The target was soluble cytochrome b562 from Mannheimia.

Target sequence: MKLKLLLATTLFAFSTLGNAQSIKMEMMQMNMNANKLVRANSAEEFQQAAKNFVEITEKTKAIFPNSVEGDKAAEEDYQAGMQKLIDVVTEADKKAQAGNLQEAKIMISELEILKREYHKKYK

Starting nanobody, numbered sequentially along the chain: EVQLVESGGGLVQPGGSLRLSCAASDYTFGIFIMGWYRQAPGKGREFVAAINIDGLTAYADSVKGRFTISRDNSKNTVYLQMNSLRAEDTAVYYCAARLIGEVGKLYWGQGTQVTVSS

Predicted structure:
């Protein structure tokens, strides 16, 4: 029973531990795509970076770091924070696709503030 | 709830200048982005310019080089210097604000009329 639990926990925890205990790789990928949003020279480049950012942030939202895991209120706050990042990028992409690339890019500047808050909170 | 009050609109000849101001009050959170949108009769509201709390600016292509946005963070006031005005700049100009953390929410002023006519 303990060995089966350890193997199942280790395989599941290795998958989630690689992402959940340390979300630094995920945050690095989010930051790389946020930089691509800021630097985009077309609605198409902006949209591709937005899709990539949303995809990795959705995955990150599903994986609780150790500082959060097991605390229901902290888990909800963490997921709400990740959703807020998704919503910023999604709203900005709507502006970019409507022909307002410069409006979209300044909207992305809020993302840096939100990222710093969540990095401090949920390393 | 945040209140935005515009001023400085008016009638001006083509090639003329106007300076719009917008003061923000009654806000609970810091104002991240202040900006201007405009709406011509029978048209949708369109982005003109914005400036964030760090001074990063953005302009619609149609106004680049003619309009300059600036911000006084100590007064939570944004300014739009409009030079080389054209008939197509005729619109109601709305001040807008985004507060830190209120994603997708854009607060609006009442608008000020700008008319560019010979």
């Amino acid at each position: 029973m303990k060995l089966k639990l350890l193997l199942a926990t280790t395989l599941f925890a290795f998958s989630t531990l690689g992402n959940a205990q340390s979300i630094k790789m995920e945050m690095m990928q989010m930051n790389m795509n946020a930089n691509k949003l800021v630097r985009a020279n077309s609605a198409e480049e902006f949209q591709q970076a937005a899709k990539n950012f949303v995809e990795i942030t959705e995955k990150t939202k599903a994986i609780f770091p150790n500082s959060v895991e097991g605390d229901k209120a902290a888990e909800e706050d963490y997921q709400a924070g990740m959703q807020k990042l998704i919503d910023v990028v999604t709203e900005a992409d709507k502006k970019a696709q409507a022909g307002n690339l410069q409006e979209a890019k300044i909207m992305i500047s809020e993302l840096e503030i939100l990222k710093r808050e969540y990095h401090k909170k949920y390393k | 709830e945040v209140q935005l009050v515009e001023s400085g609109g008016g009638l001006v000849q083509p090639g003329g200048s106007l300076r719009l101001s917008c003061a923000a009050s009654d806000y609970t959170f810091g104002i991240f982005i202040m900006g201007w949108y405009r709406q011509a009769p029978g048209k949708g509201r369109e982005f003109v310019a914005a400036i964030n709390i760090d001074g990063l600016t953005a302009y619609a292509d149609s106004v680049k080089g003619r309009f300059t946005i600036s911000r006084d963070n100590s007064k939570n006031t944004v300014y739009l210097q409009m030079n080389s005005l054209r008939a197509e700049d005729t619109a109601v100009y709305y001040c807008a604000a985004r507060l830190i953390g209120e994603v997708g929410k854009l607060y609006w002023g009442q608008g000020t009329q700008v008319t560019v006519s010979s």

The structures and binding effects described here, however plausible, were computed rather than measured.

## Trial 1

The binder received I33L, A58L, G101L and V103I. Ile33 had packed against target Ile106 and Met107, Ala58 against Gln102 and Ile106, and Val103 against Asp87 and Val88, while the Gly101 backbone hydrogen-bonded to Glu110. The mutations were predicted to compromise affinity severely and were dropped. No reliable binding pose emerged, so none could be blamed individually.

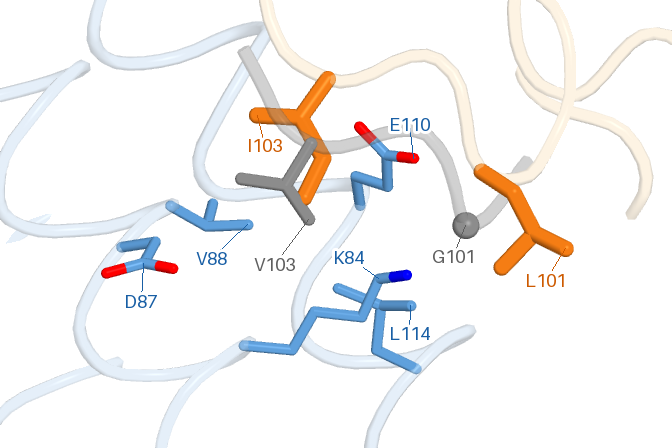
V103I and G101L near target Asp87, Val88 and Glu110, with old side chains gray, new ones orange and target residues blue. Each close-up shows one of several predicted models, with close polar atoms joined by dashes; the text follows the consensus of the predictions, so the two can differ.

## Trial 2

I33P, N52S, R98W and L99I came next. Besides Ile33's packing, these affected Asn52's contact with target Ile106 and hydrogen bond to Ser109, Arg98's salt bridge to Glu103 and packing on Met107, and Leu99's faint contact with Glu110. Versus the running best, still the starting design, the variant was predicted to be far weaker and was discarded. Its position was uncertain, but tryptophan cannot form a salt bridge, and proline may have distorted CDR1.

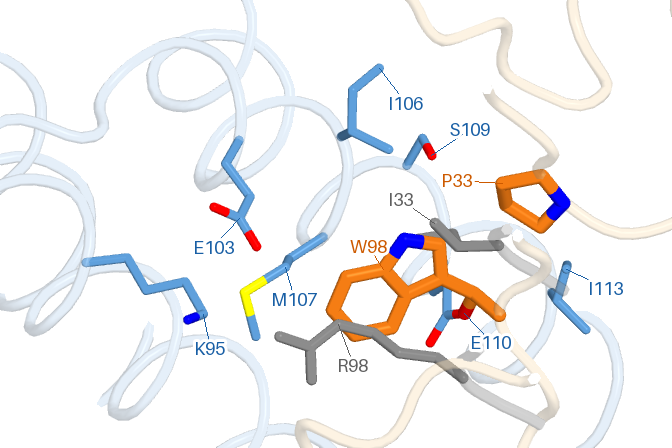
R98W and I33P near target Glu103, Ile106 and Met107.

## Trial 3

I51L and T57I altered binder CDR2 residues that only grazed target Ile106. The complex showed impaired predicted binding, and neither was kept. Both replacements still grazed Ile106, but the Arg98–Glu103 salt bridge and Gly101–Glu110 hydrogen bond disappeared, suggesting that peripheral changes could unsettle CDR3.

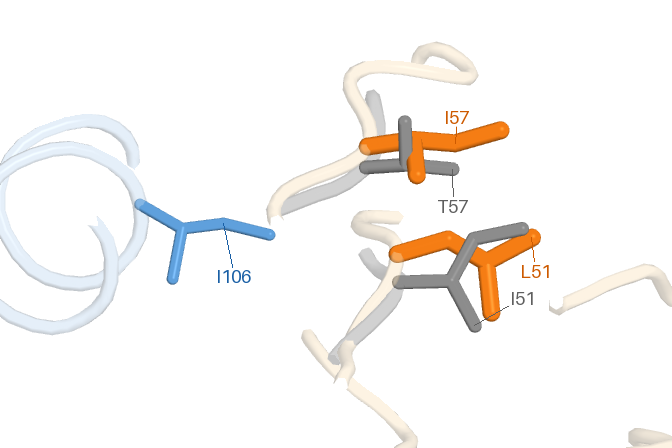
I51L and T57I beside target Ile106.

## Trial 4

This trial combined F32L, T57W, Y59A and E102W. Binder Phe32 had rested on target Ser109, Glu110 and Ile113, while Thr57, Tyr59 and Glu102 brushed Ile106, Gln102 and Glu110, respectively. The variant was expected to bind more loosely and was set aside. Leu32 no longer packed on Ser109, and neither tryptophan found substantial contact. Asn52's packing, Arg98's salt bridge and Gly101's hydrogen bond were also lost, probably adding to the cost.

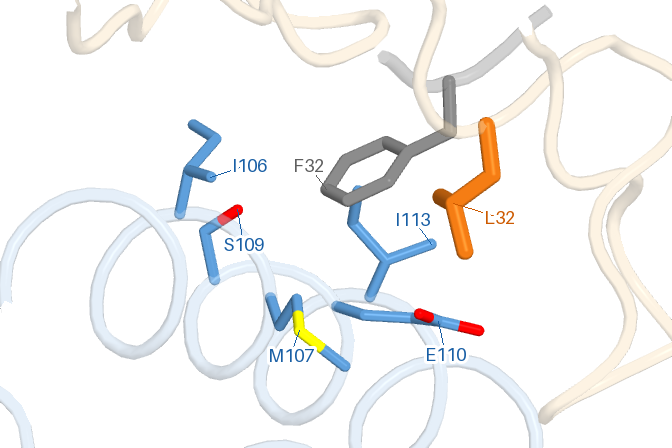
F32L beside target Ser109, Glu110 and Ile113.

## Trial 5

I51E, L56T, T57S and V103I changed three binder residues at the edge of target Ile106, with Leu56 also skimming Ser109, and one that packed on Asp87 and Val88. If tested, the variant was expected to finish far behind the running best, so it went no further. It could not be placed reliably. Position 51 usually faces into a nanobody's core, where glutamate might have been disruptive.

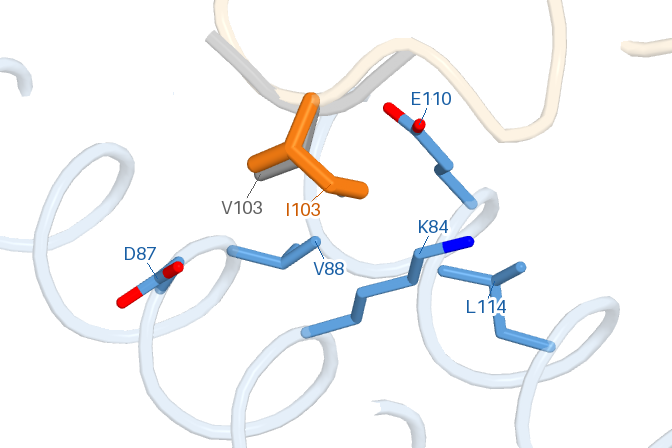
V103I near target Asp87 and Val88.

## Trial 6

R98L and E102I removed two CDR3 charges. Binder Arg98 had paired with target Glu103, packed on Met107 and lain near the like-charged Lys95, whereas Glu102 hardly reached Glu110. The mutations sharply reduced predicted affinity and were rejected. No dependable pose remained. Losing the salt bridge plausibly outweighed any relief from Lys95, although E102I may have contributed.

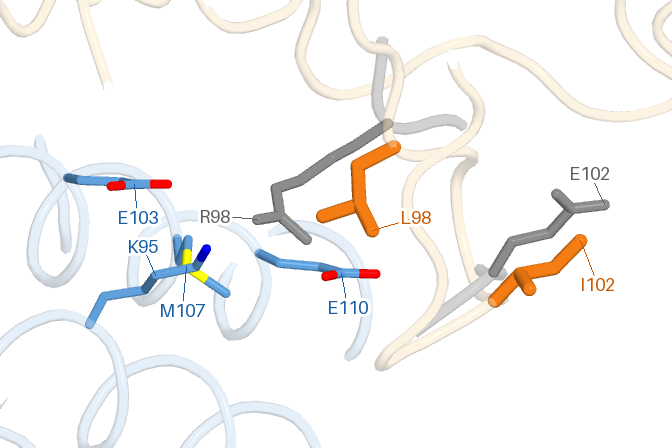
R98L and E102I near target Lys95, Glu103, Met107 and Glu110.

## Trial 7

I51Y and L56D replaced binder residues lightly touching target Ile106 and, for Leu56, Ser109. Against the running best, this was the weaker predicted binder and was not retained. Both new residues still brushed Ile106, and only the faint Ser109 contact went, so the contacts did little to explain the result.

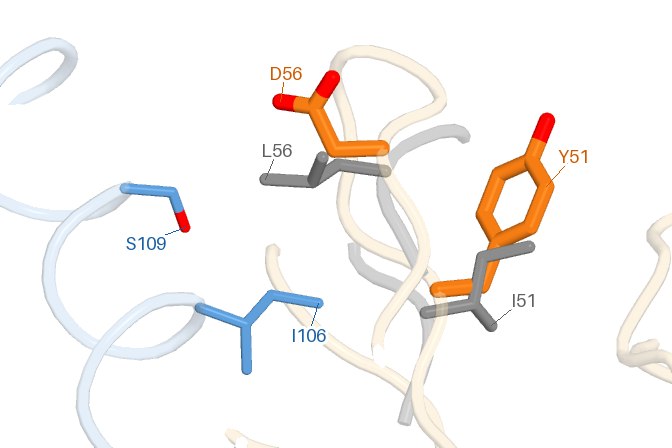
L56D and I51Y near target Ile106 and Ser109.

## Trial 8

The mutations were F32R, N52V, A58N and G101Y. The original binder residues had covered target Gln102, Ile106 and Ile113 and supplied hydrogen bonds to Ser109 and Glu110. Modelled binding was greatly impaired, and the set was abandoned. Without a credible pose the cause stayed open, though charged or polar groups may have suited the two isoleucines poorly.

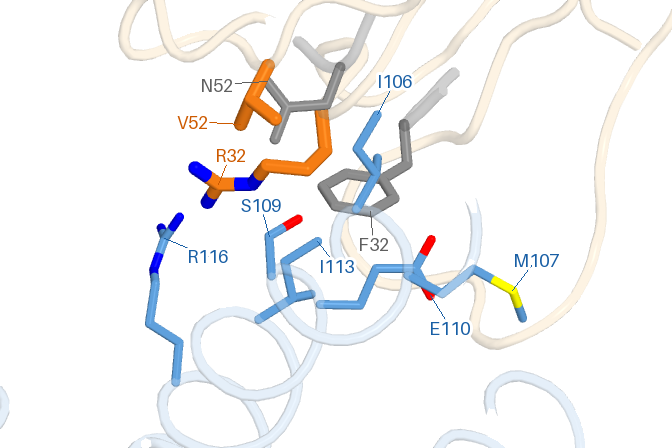
F32R and N52V near target Ile106, Ser109, Glu110 and Ile113.

## Trial 9

T57N and G101L changed the binder's marginal contact with target Ile106 and its backbone link to Glu110. The variant was predicted to bind less tightly, leaving the starting design as the running best. Leu101 merely skimmed Lys84, Glu110 and Leu114, without the hydrogen bond, and Asn52's packing and Arg98's salt bridge vanished. Leucine may have fitted this largely charged patch poorly, but earlier Thr57 variants had also lost the salt bridge.

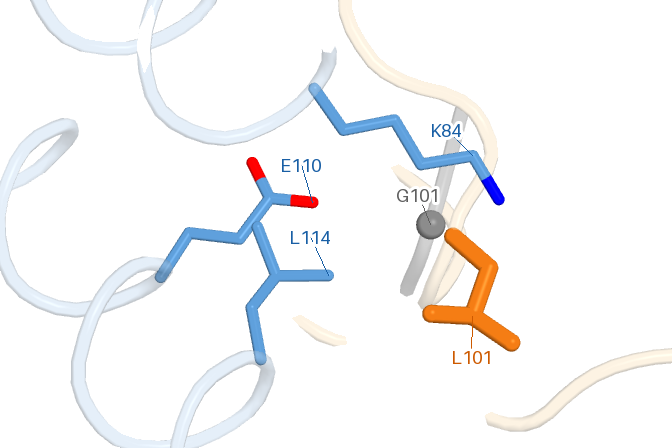
G101L among target Lys84, Glu110 and Leu114.

## Trial 10

F29S, N52S, D54S and I100V were made together. Binder Phe29 and Asp54 had no persistent target contacts, Asn52 engaged Ile106 and Ser109, and Ile100 packed on Ile113. The variant was predicted to come out ahead and became the running best, carrying all four forward. Ser52 kept the Ile106 contact without the Ser109 hydrogen bond, Val100 stayed on Ile113, and Ser29 and Ser54 remained clear of the target. These contacts did not explain the gain, but suggested that the Ser109 bond was dispensable.

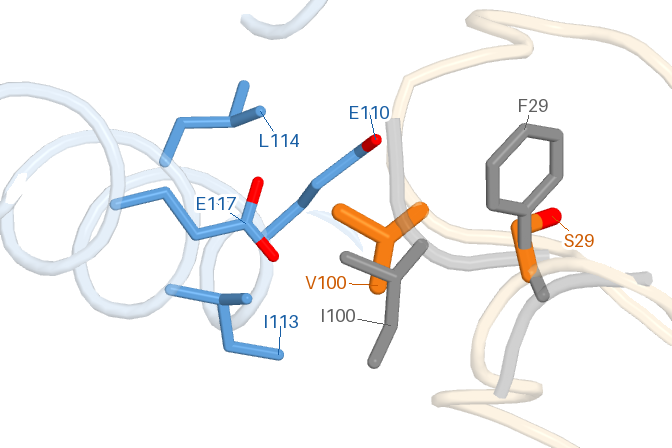
I100V and F29S, with target Glu110, Ile113, Leu114 and Glu117.

## Trial 11

Y59G and G101H followed. Binder Tyr59 had grazed target Gln102, and Gly101 had bonded to Glu110 through its backbone. The mutations boosted predicted affinity, and both joined the running best. His101 made backbone hydrogen bonds to Lys84 and Glu110, packed on Leu114 and hydrogen-bonded to Glu117, while Gly59 still only grazed Gln102. Histidine's ring can both pack and hydrogen-bond, unlike leucine's side chain, which probably suited this mixed surface. Its effect was not separated from that of Y59G.

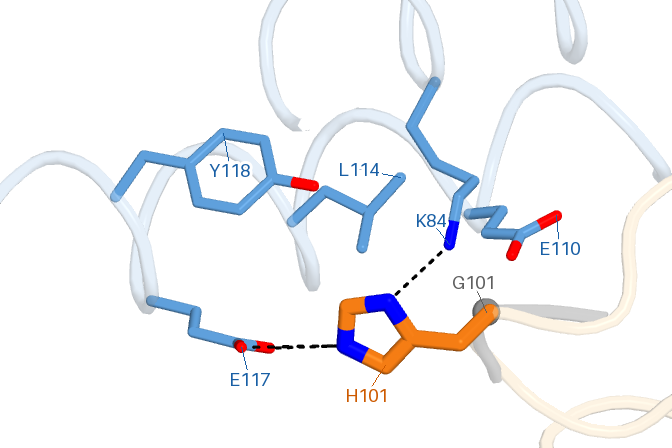
G101H among target Lys84, Glu110, Leu114 and Glu117.

## Trial 12

This trial introduced I33F, A50G, A58H and G104S. Binder Ile33, Ala50 and Ala58 all packed on target Ile106, Ala58 also met Gln102, and Gly104 skimmed Glu91. Versus the running best, the variant was probably a much weaker binder and was dropped. No trustworthy pose was found. Adding two rings and removing a methyl group may have spoiled the fit around Ile106.

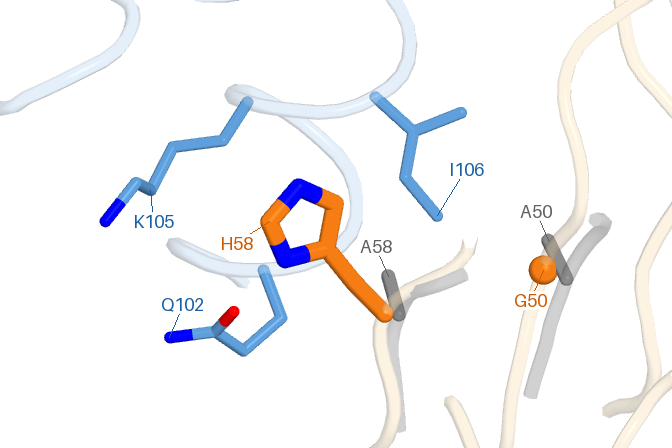
A58H and A50G near target Gln102 and Ile106.

## Trial 13

I33W, R98Y, E102I and V103L replaced binder residues touching target Ile106, Glu103 and Met107, the edge of Glu110, and the Lys84–Glu91 stretch, respectively. Predicted binding fell steeply, and none was adopted. The complex had no well-defined arrangement. The salt-bridging arginine was again absent, and tryptophan may have crowded Ile106.

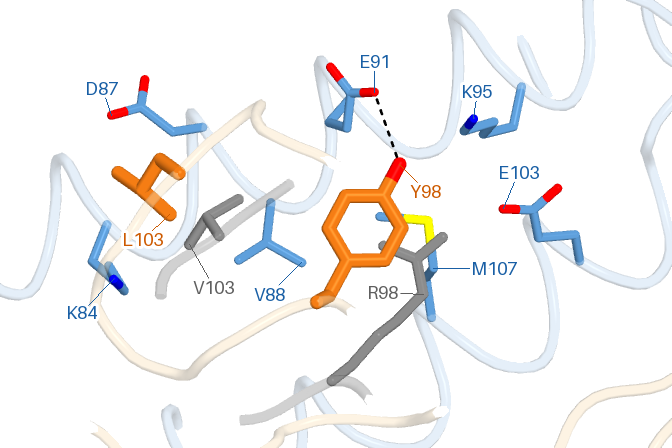
V103L and R98Y near target Asp87, Val88, Glu103 and Met107.

## Trial 14

A58Y, G59L, H101D and G104Y were combined. Binder Ala58 had packed on target Gln102 and Ile106, the glycines had brushed Gln102 and Glu91, and His101 had contacted Lys84, Glu110, Leu114 and Glu117. The variant was expected to bind much more loosely and was discarded. Its pose was unresolved, but Asp101 could have been repelled by the glutamates, and the bulkier residues may have lacked room.

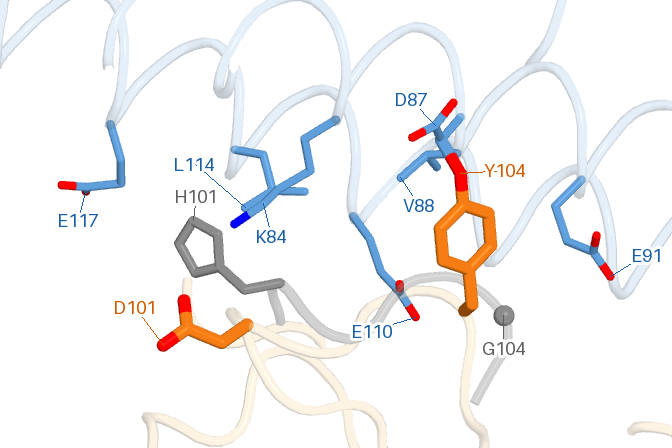
H101D and G104Y near target Glu91, Glu110 and Glu117.

## Trial 15

S54D, G59Y and H101G restored starting residues, alongside V100L. Binder Ser54 had no stable contact, Gly59 grazed target Gln102, Val100 packed on Ile113 and Leu114, and His101 linked Lys84, Glu110, Leu114 and Glu117. The variant was predicted to finish far behind the running best and was not kept. No convincing pose emerged. Losing histidine's contacts was unlikely to be the whole explanation, since earlier designs had docked with Gly101, so leucine's different branching may also have mattered.

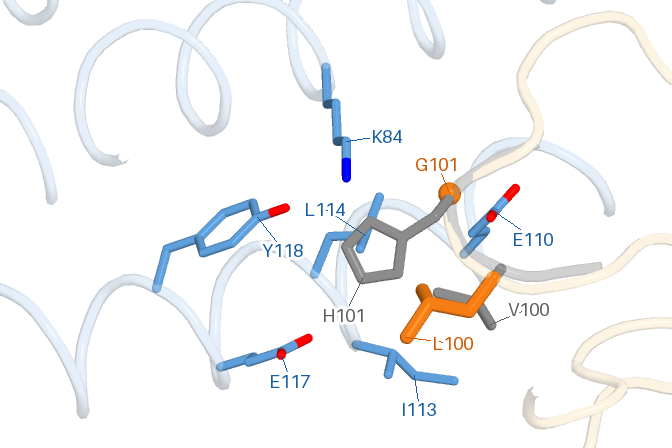
H101G and V100L near target Glu110, Ile113, Leu114 and Glu117.

## What the predictions favored

The best design came from trial 11 and carried F29S, N52S, D54S, Y59G, I100V and G101H. Its interface was modelled confidently, and it was predicted to bind better than the start.

Final sequence: EVQLVESGGGLVQPGGSLRLSCAASDYTSGIFIMGWYRQAPGKGREFVAAISISGLTAGADSVKGRFTISRDNSKNTVYLQMNSLRAEDTAVYYCAARLVHEVGKLYWGQGTQVTVSS

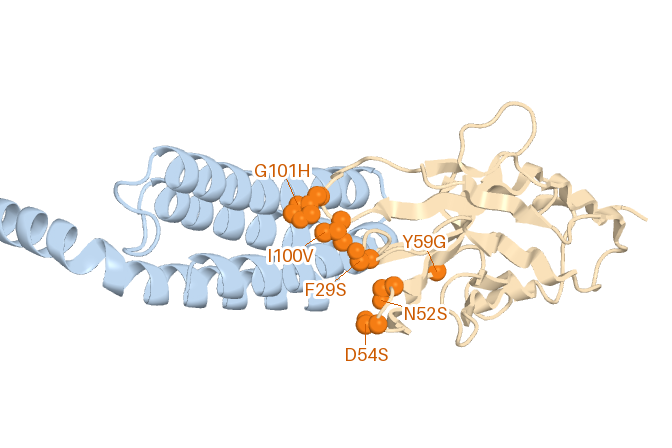
The final complex, with the target pale blue, the binder pale orange and side chains differing from the start as orange spheres.

The predictions favored a binder lying along the target helix from Gln102 to Glu117. Target Ile106 was surrounded by binder Ile33 and the small Ala50, Ser52 and Ala58, while Ile113 took hydrophobic packing from Phe32 and Val100. Target Glu103 paired with a positive side chain, Arg98, hydrogen-bonded to framework Tyr37 and packed against Phe47. At binder position 101, the favored design had a polar ring that reached Leu114 and Glu117 while its backbone bonded to Lys84 and Glu110. Compact Val103 covered the neighboring target helix.

The predictions disfavored sets that removed Arg98, added bulk around target Ile106, put an acid at binder position 101, or altered Ile51 or Thr57 despite their slight contacts. Because every trial combined mutations, these preferences were inferred and none was shown in isolation.